User: The target is a DUF4375 domain-containing protein from Campylobacterales.

Target sequence: MDKEELQEARTNPEFLDYLEKTRINAIAARDISALYEVLDSMLILDLDEEKINSVYQTILETSFEKVEIIVNNNQKLTLDDDHMYYIRALYEHGIEKWSYDNFDGAKDLLFVLSNIVEDEILVDSLQVHIIALANKTKLDDFYENEVDLNSCNSEEKYGYFITSFNKEVKSYLEENKTLLKEEYENLKHLLEN

Starting minibinder: MLLSRDLNRKIVEQALKQFGVEVEDPEFFEELVDIYERMQRYKGGSESGVVAIVRFFEKFRKR

A model of the two together, with the target as the first chain:
């Protein structure tokens, strides 16, 4: 990839028309994979902010609706097919809250997510996030002190989530089990049945 | 809000290495960091921004 490829994508009228048509169709169909493709493309190309916000809002609305349906049917979310995109939407929304120092909002959302996802690696990783948020660790500090940026992300399904840490995860969760138990007791009311 | 610029450079650099992508032009590298920071405003500070960038170029080449 290079600067010329990026400039061609930004100025190619057929490509920009394709993106606009895809945006309209993805919003109407609530097609989560198409919505994410359009969102990412518009952000990379620095396109119209109002349209970007509309796509992002549709992603959040669709994802919360689908998650509610899945959970109300006593099912858990997996890292397969559209479920991965719903998890991605909730996770990224939680990270967004964290980036604005909304520790409680991020913690509530990631707590709920950790209790409705099937994948053990992702669940354990989310519990690491919950510990940091309970301690009101800033997102910068979490990245600098706890995240292992040098680890190879060998599986595509984890590419959207922070799942590599400097400490051995199972041992770290055991060391913090009292805190995690307290968080569960305080937040379990968010798990509707 | 945004992670620090130095941290964002490290994130982008390490993610590009994972994909085996070389960016030799310093101006283009800084532009990728700018793109990542713009994505961060809407999606938070996750590595998914770099994944999205790499996939975008792959798809654009295939059009």
């Amino acid at each position: 990839m290079d600067k010329e490829e990026l400039q061609e994508a930004r100025t190619n009228p057929e490509f920009l028309d394709y993106l606009e048509k895809t945006r309209i169709n993805a919003i109407a169909a609530r097609d989560i994979s198409a919505l994410y493709e359009v969102l990412d493309s518009m952000l990379i190309l620095d396109l119209d902010e109002e349209k970007i916000n509309s796509v992002y809002q549709t992603i959040l609305e669709t994802s919360f609706e689908k998650v509610e349906i899945i959970v109300n049917n006593n099912q858990k979310l997996t890292l397969d097919d559209d479920h991965m995109y719903y998890i991605r939407a909730l996770y990224e929304h939680g990270i967004e809250k964290w980036s604005y120092d909304n520790f409680d909002g991020a913690k509530d959302l990631l707590f709920v997510l950790s209790n409705i996802v099937e994948d053990e690696i992702l669940v354990d990783s989310l519990q690491v996030h919950i510990i940091a948020l309970a301690n009101k660790t800033k997102l910068d500090d979490f990245y600098e002190n706890e995240v292992d940026l040098n680890s190879c992300n060998s599986e595509e399904k984890y590419g959207y989530f922070i799942t590599s840490f400097n400490k051995e995860v199972k041992s770290y969760l055991e060391e913090n089990k009292t805190l995690l138990k307290e968080e569960y007791e305080n937040l379990k009311h968010l798990l509707e049945n | 809000m945004l992670l620090s610029r130095d941290l964002n450079r490290k994130i982008v650099e390490q993610a590009l290495k994972q994909f085996g992508v070389e960016v030799e032009d310093p101006e283009f590298f800084e532009e990728l960091v700018d793109i990542y920071e713009r994505m961060q405003r809407y999606k938070g500070g996750s590595e998914s921004g770099v994944v999205a960038i790499v996939r975008f170029f792959e798809k654009f080449r295939k059009r």

Expert: All structures and binding outcomes here come from computation rather than measurement.

User: The first round swaps the binder's Lys43 to Tyr and Phe60 to Tyr. What happens?

Expert: The design is predicted to bind more tightly and becomes the reference. In helix 2, Lys43 pairs with the target's Asp40 but sits near its positive Arg88. Tyrosine removes that likely repulsion, hydrogen-bonds to Asp40 and packs against the target's Leu39 and Leu43. In helix 3, Tyr60 keeps phenylalanine's contacts and adds a hydrogen bond to the target's Asn12. Either swap could be responsible.

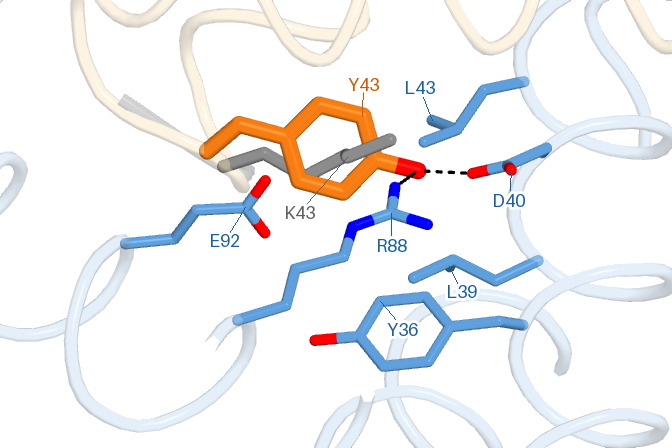
Lys43 to Tyr near target Leu39, Asp40, Leu43 and Arg88, with the old side chain gray, the new one orange and target residues blue. In every panel, a dashed line is a polar contact in that particular model; the description keeps to bonds found in a majority of the models.

User: What about Gln14 to Pro, Phe28 to Val and Lys59 to Glu?

Expert: Predicted binding is about the same, so the reference stays. The smaller Val28 in helix 2 loses the target's Met1 and Leu6 but still reaches Asp2 and Lys3. Pro14 retains contact with the target's Leu149, and Lys59 has little contact to lose.

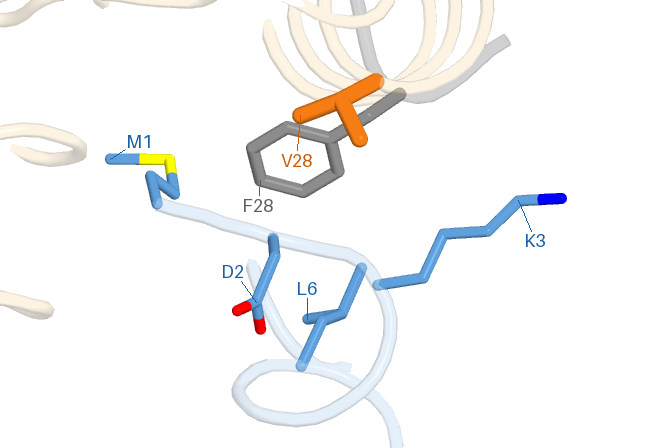
Phe28 to Val beside target Met1, Asp2, Lys3 and Leu6.

User: Next come Gln18 to Asn, Phe19 to Tyr and Glu47 to Ile.

Expert: These are computed to be favorable, and all join the reference. In helix 1, Asn18 goes beyond glutamine's packing on the target's Cys152, hydrogen-bonding to the backbone there and at Leu149. Tyr19, previously without a steady partner, meets the target's Asn153. So does Ile47, which replaces a loosely engaged glutamate and makes a backbone hydrogen bond to the target's Tyr143. Together they probably secure this loop region.

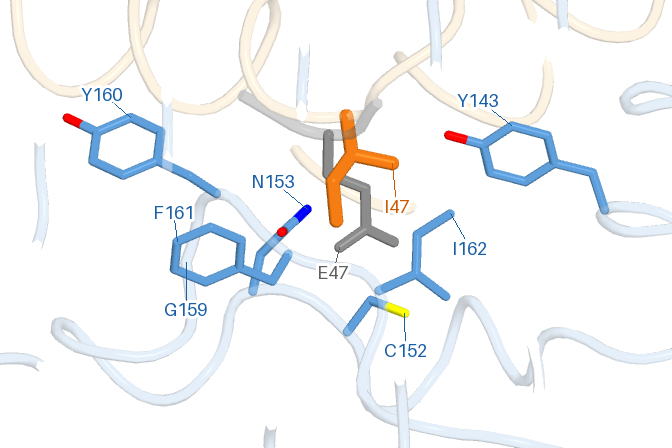
Glu47 to Ile near target Tyr143, Asn153 and Tyr160.

User: How do Glu27 to Leu, Tyr42 to His and Tyr43 to Gln fare?

Expert: This version is predicted to bind more weakly and is dropped. Leu27 cannot keep the salt bridge to the target's Lys3. His42 gains a hydrogen bond to the target's Glu49 but stops packing on Tyr56. Gln43 still bonds to the target's Asp40 yet loses Leu39 and Leu43, suggesting that polar contacts alone may not replace the tyrosine rings.

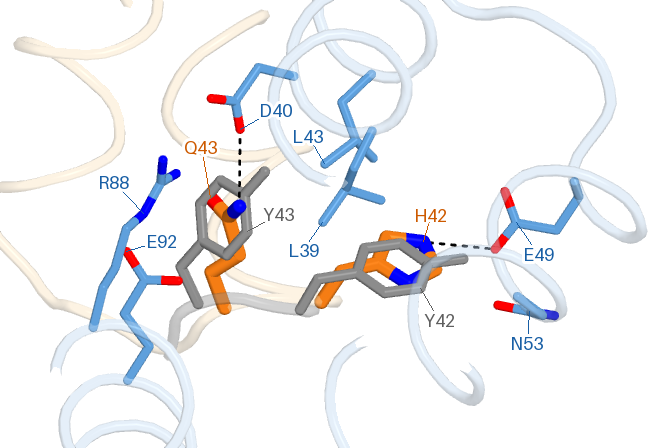
Tyr42 to His and Tyr43 to Gln near target Leu39, Asp40, Leu43 and Glu49.

User: And Leu32 to Ala, Val51 to Ala and Phe56 to Leu?

Expert: The trio is computed to be strongly unfavorable, leaving the reference in place. Phe56 in helix 3 fills a largely hydrophobic pocket formed by the target's Ala9, Phe15, Ser41, Ile44 and Leu45, whereas leucine reaches only Ile44 and Met1. Ala32 loses the target's Met1, and Ala51 only grazes its Gly159 and Tyr160. Every side chain shrinks, so lost nonpolar packing is the likely cause.

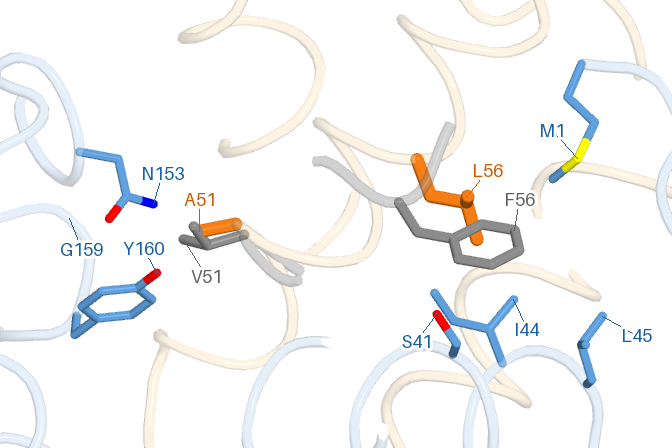
Phe56 to Leu and Val51 to Ala, with target Ile44, Leu45, Gly159 and Tyr160.

User: What do Leu2 to Ile, Met39 to Leu and Arg55 to Val do?

Expert: They leave predicted binding roughly unchanged and are not kept. Ile2 holds on to the target's Tyr100 and adds Ser99. Leu39 covers the target's Leu43 and Ile44, as methionine does. Val55 gives up arginine's hydrogen bonds to the target's Glu156 backbone and Tyr160, which appear dispensable here.

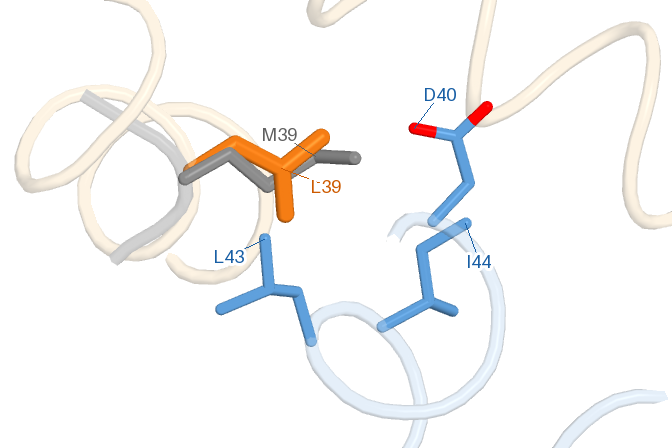
Met39 to Leu beside target Asp40, Leu43 and Ile44.

User: Now take Gln14 to Lys, Ala15 to Val and Lys59 to Arg.

Expert: The result is predicted to bind more tightly, making it the new reference. Lys14 preserves glutamine's contacts with the target's Leu149 and Asn150, Val15 remains peripheral, and Arg59 rests more firmly against the target's Glu37. Extra positive charge may suit this acidic target, but the modest contact changes do not clearly explain the gain.

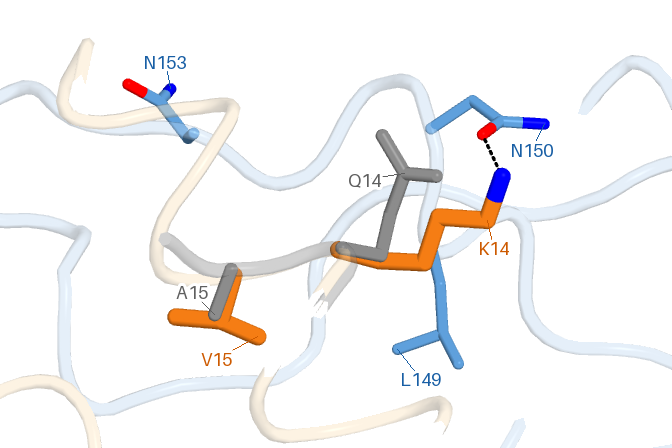
Gln14 to Lys and Ala15 to Val near target Leu149, Asn150 and Asn153.

User: What follows from Leu2 to Tyr and Val15 to Ile?

Expert: Computed binding hardly moves, and the reference stands. In the binder's opening loop, Tyr2 meets the same target residues as leucine, Ser99 and Tyr100. Ile15 reaches the target's Cys152 while the binder's Asn18 stops packing there, possibly an even trade.

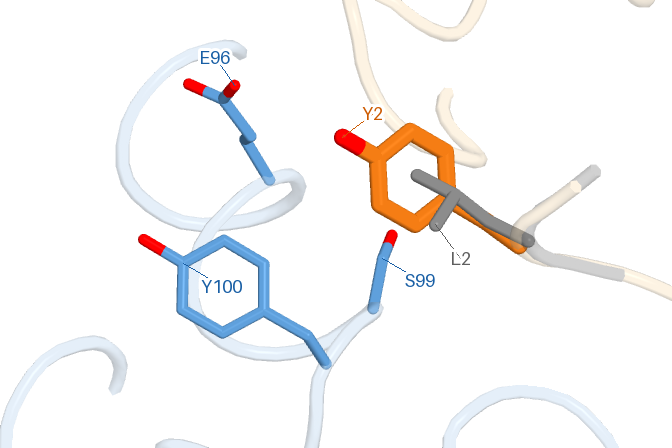
Leu2 to Tyr beside target Glu96, Ser99 and Tyr100.

User: How about Phe56 to Met with Tyr60 to Trp?

Expert: The pair is computed to be neutral, so neither carries forward. Met56 leaves most of the pocket and lies against the target's Glu37, Asp40 and Ile44. Trp60 gives up the bond to the target's Asn12 but takes over all of Phe56's former partners, hydrogen-bonding to Ser41. The pocket can apparently accept a ring from either position.

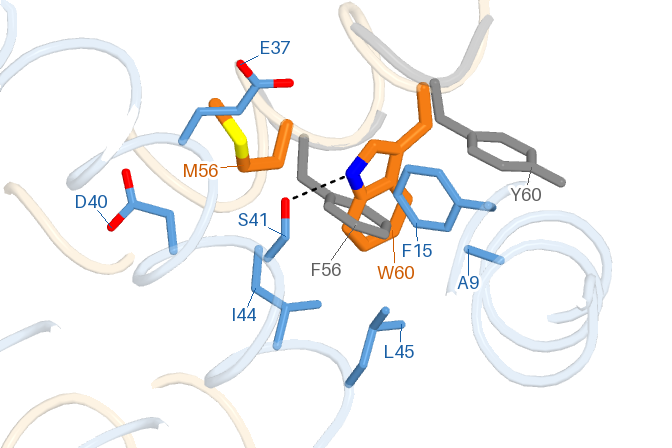
Phe56 to Met and Tyr60 to Trp around target Phe15, Ser41, Ile44 and Leu45.

User: This round has Tyr19 to Glu, Phe28 to Pro and Ser46 to Val.

Expert: It is predicted to bind far more weakly and is set aside. Pro28 only brushes the target's Met1, losing even the contacts valine retained, and may distort helix 2. Glu19 trades packing on the target's Ser154 for a hydrogen bond to Asn153. Val46 adds the target's Glu92 to its Ile95 contact, but neighboring binder Gly45 loses its backbone bond to the target's Ser99. Any of these could contribute.

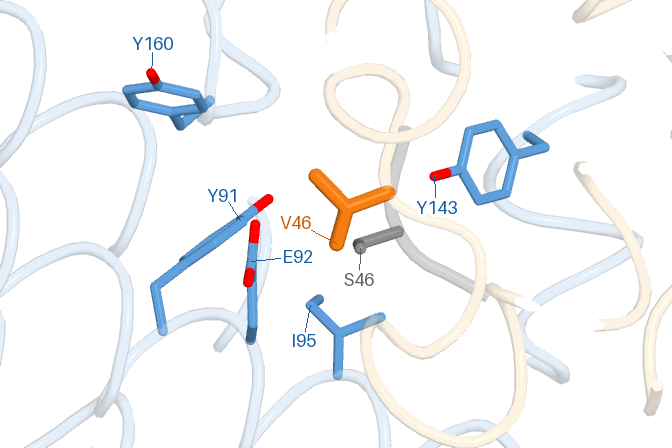
Ser46 to Val near target Glu92, Ile95 and Tyr143.

User: What of Leu7 to Glu, Val21 to Thr and Arg41 to His?

Expert: Predicted binding is similar, and the reference holds. Glu7 in helix 1 still packs on the target's Tyr143 but brings negative charge near Asp140 and Glu144, with no evident net cost. Thr21, shaped like valine, stays against the target's Met1, while position 41 remains at the fringe.

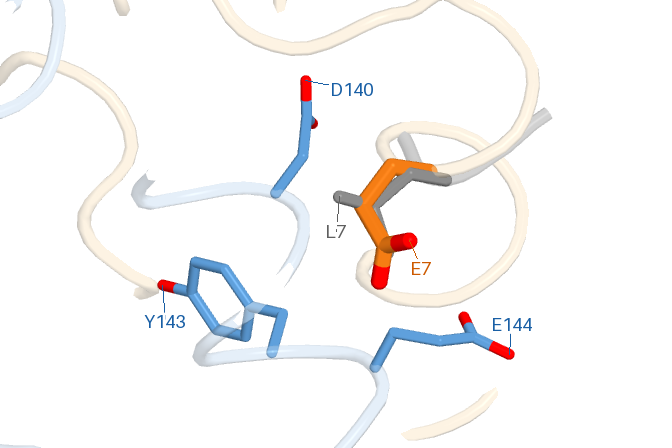
Leu7 to Glu beside target Asp140, Tyr143 and Glu144.

User: And Asn18 to Gln with Arg41 to Glu?

Expert: No clear change in binding is computed, so Asn18 and Arg41 remain. The longer Gln18 keeps the hydrogen bond to the target's Leu149 backbone and shifts from Cys152 to Ser151, so either amide seems to fit. Position 41 scarcely reaches the target's Glu96 with either charge.

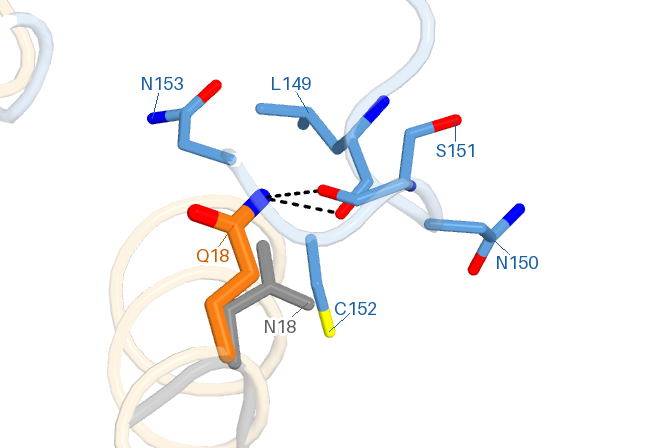
Asn18 to Gln along the target loop from Leu149 to Asn153.

User: Consider Ile11 to Tyr, Asn18 to Leu and Phe56 to His.

Expert: These swaps are computed to be highly unfavorable and are discarded. Leu18 packs on the target's Cys152 and Ser154, but its side chain cannot hydrogen-bond to the loop's backbone. His56 bonds to the target's Ser41, yet loses Ala9 and puts a polar ring among hydrophobic residues. Both plausibly hurt, although Tyr11, which extends from the target's Tyr143 to Leu149, cannot be ruled out.

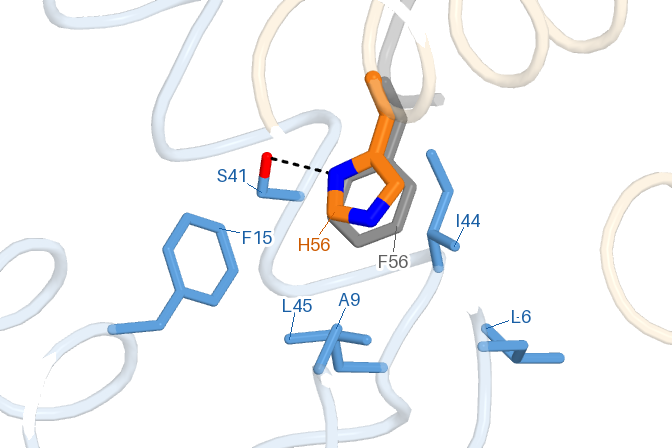
Phe56 to His among target Ala9, Phe15, Ser41, Ile44 and Leu45.

User: What happens with Met39 to Tyr, Ser48 to Glu and Arg61 to Gln?

Expert: Much weaker binding is predicted, so the reference is retained. Ser48 in helix 3 hydrogen-bonds to the target's Glu92 and Tyr160 backbone, while glutamate loses both bonds and probably repels Glu92. Tyr39 gains a bond to the target's Asp40 but leaves Ile44. Gln61 reduces the salt bridge with the target's Glu5 to a hydrogen bond. Their separate costs are unknown.

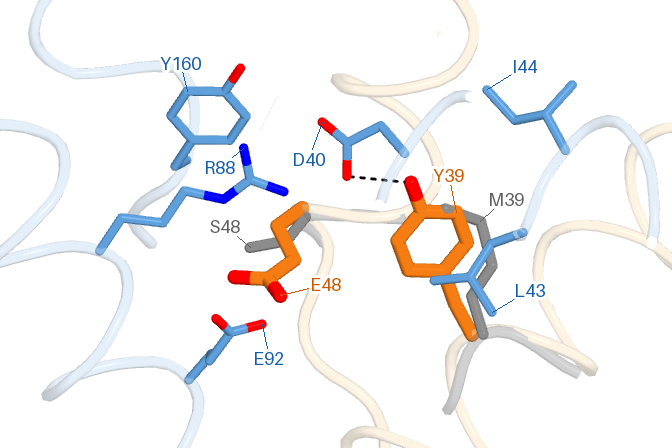
Ser48 to Glu and Met39 to Tyr near target Asp40, Ile44, Glu92 and Tyr160.

User: And Ser4 to Asp with Val21 to Ala?

Expert: The predicted effect on binding is negligible, and neither is adopted. Loop residue 4 goes from skimming the target's Asp140 to bonding with it through the binder's backbone. Ala21 largely withdraws from the target's Met1, but the binder's Val23 makes contact there, perhaps compensating.

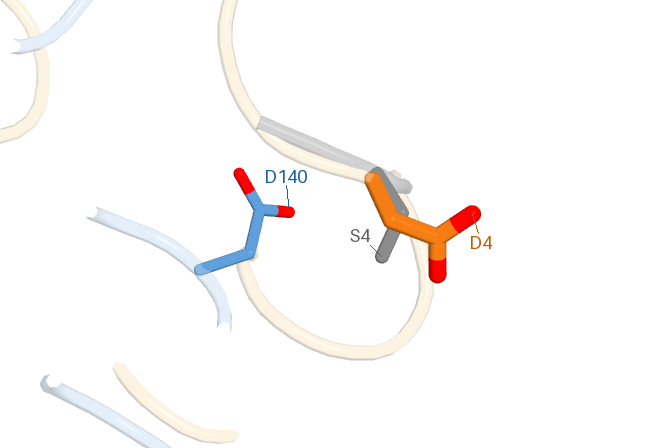
Ser4 to Asp beside target Asp140.

User: Which design is best overall?

Expert: The reference from round seven, which is predicted to bind far more tightly than the start. It carries Lys14, Val15, Asn18, Tyr19, Tyr43, Ile47, Arg59 and Tyr60.

Final sequence: MLLSRDLNRKIVEKVLKNYGVEVEDPEFFEELVDIYERMQRYYGGSISGVVAIVRFFERYRKR

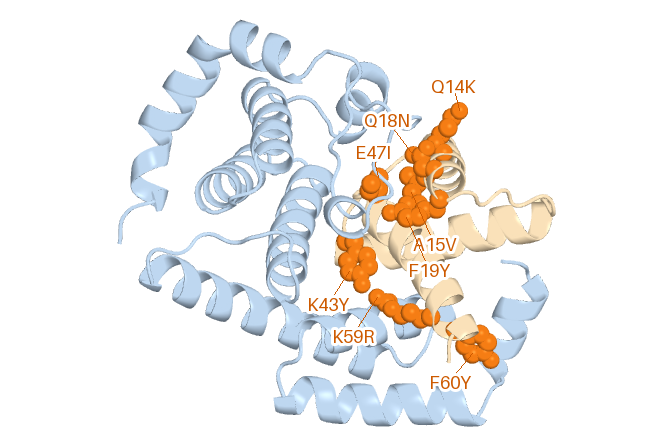
The final complex, with the target pale blue, the binder pale orange and side chains that differ from the start as orange spheres.

User: What does this target want from a binder?

Expert: Every round changes several residues, so single-position lessons are inferences. The predictions favor a hydrophobic ring in the target's Phe15, Ile44 and Leu45 pocket, supplied by binder Phe56 or by Trp60 alongside Met56. They also favor binder tyrosines at 42 and 43, combining packing around the target's Leu43 with hydrogen bonds, and methionine or leucine at 39 against the target's Ile44.

Around that core, they favor an amide at binder position 18 for the target's loop backbone, serine at 48 facing its Glu92, and nonpolar bulk at 47 and 51 near its Tyr160. Binder Glu27 and Arg61 supply complementary charges. Positions 2, 7, 21, 41 and 55 appear tolerant.

The predictions argue against shrinking several hydrophobic anchors together, histidine at 56, leucine at 18, proline at 28, and a negative charge at 48 beside the target's Glu92.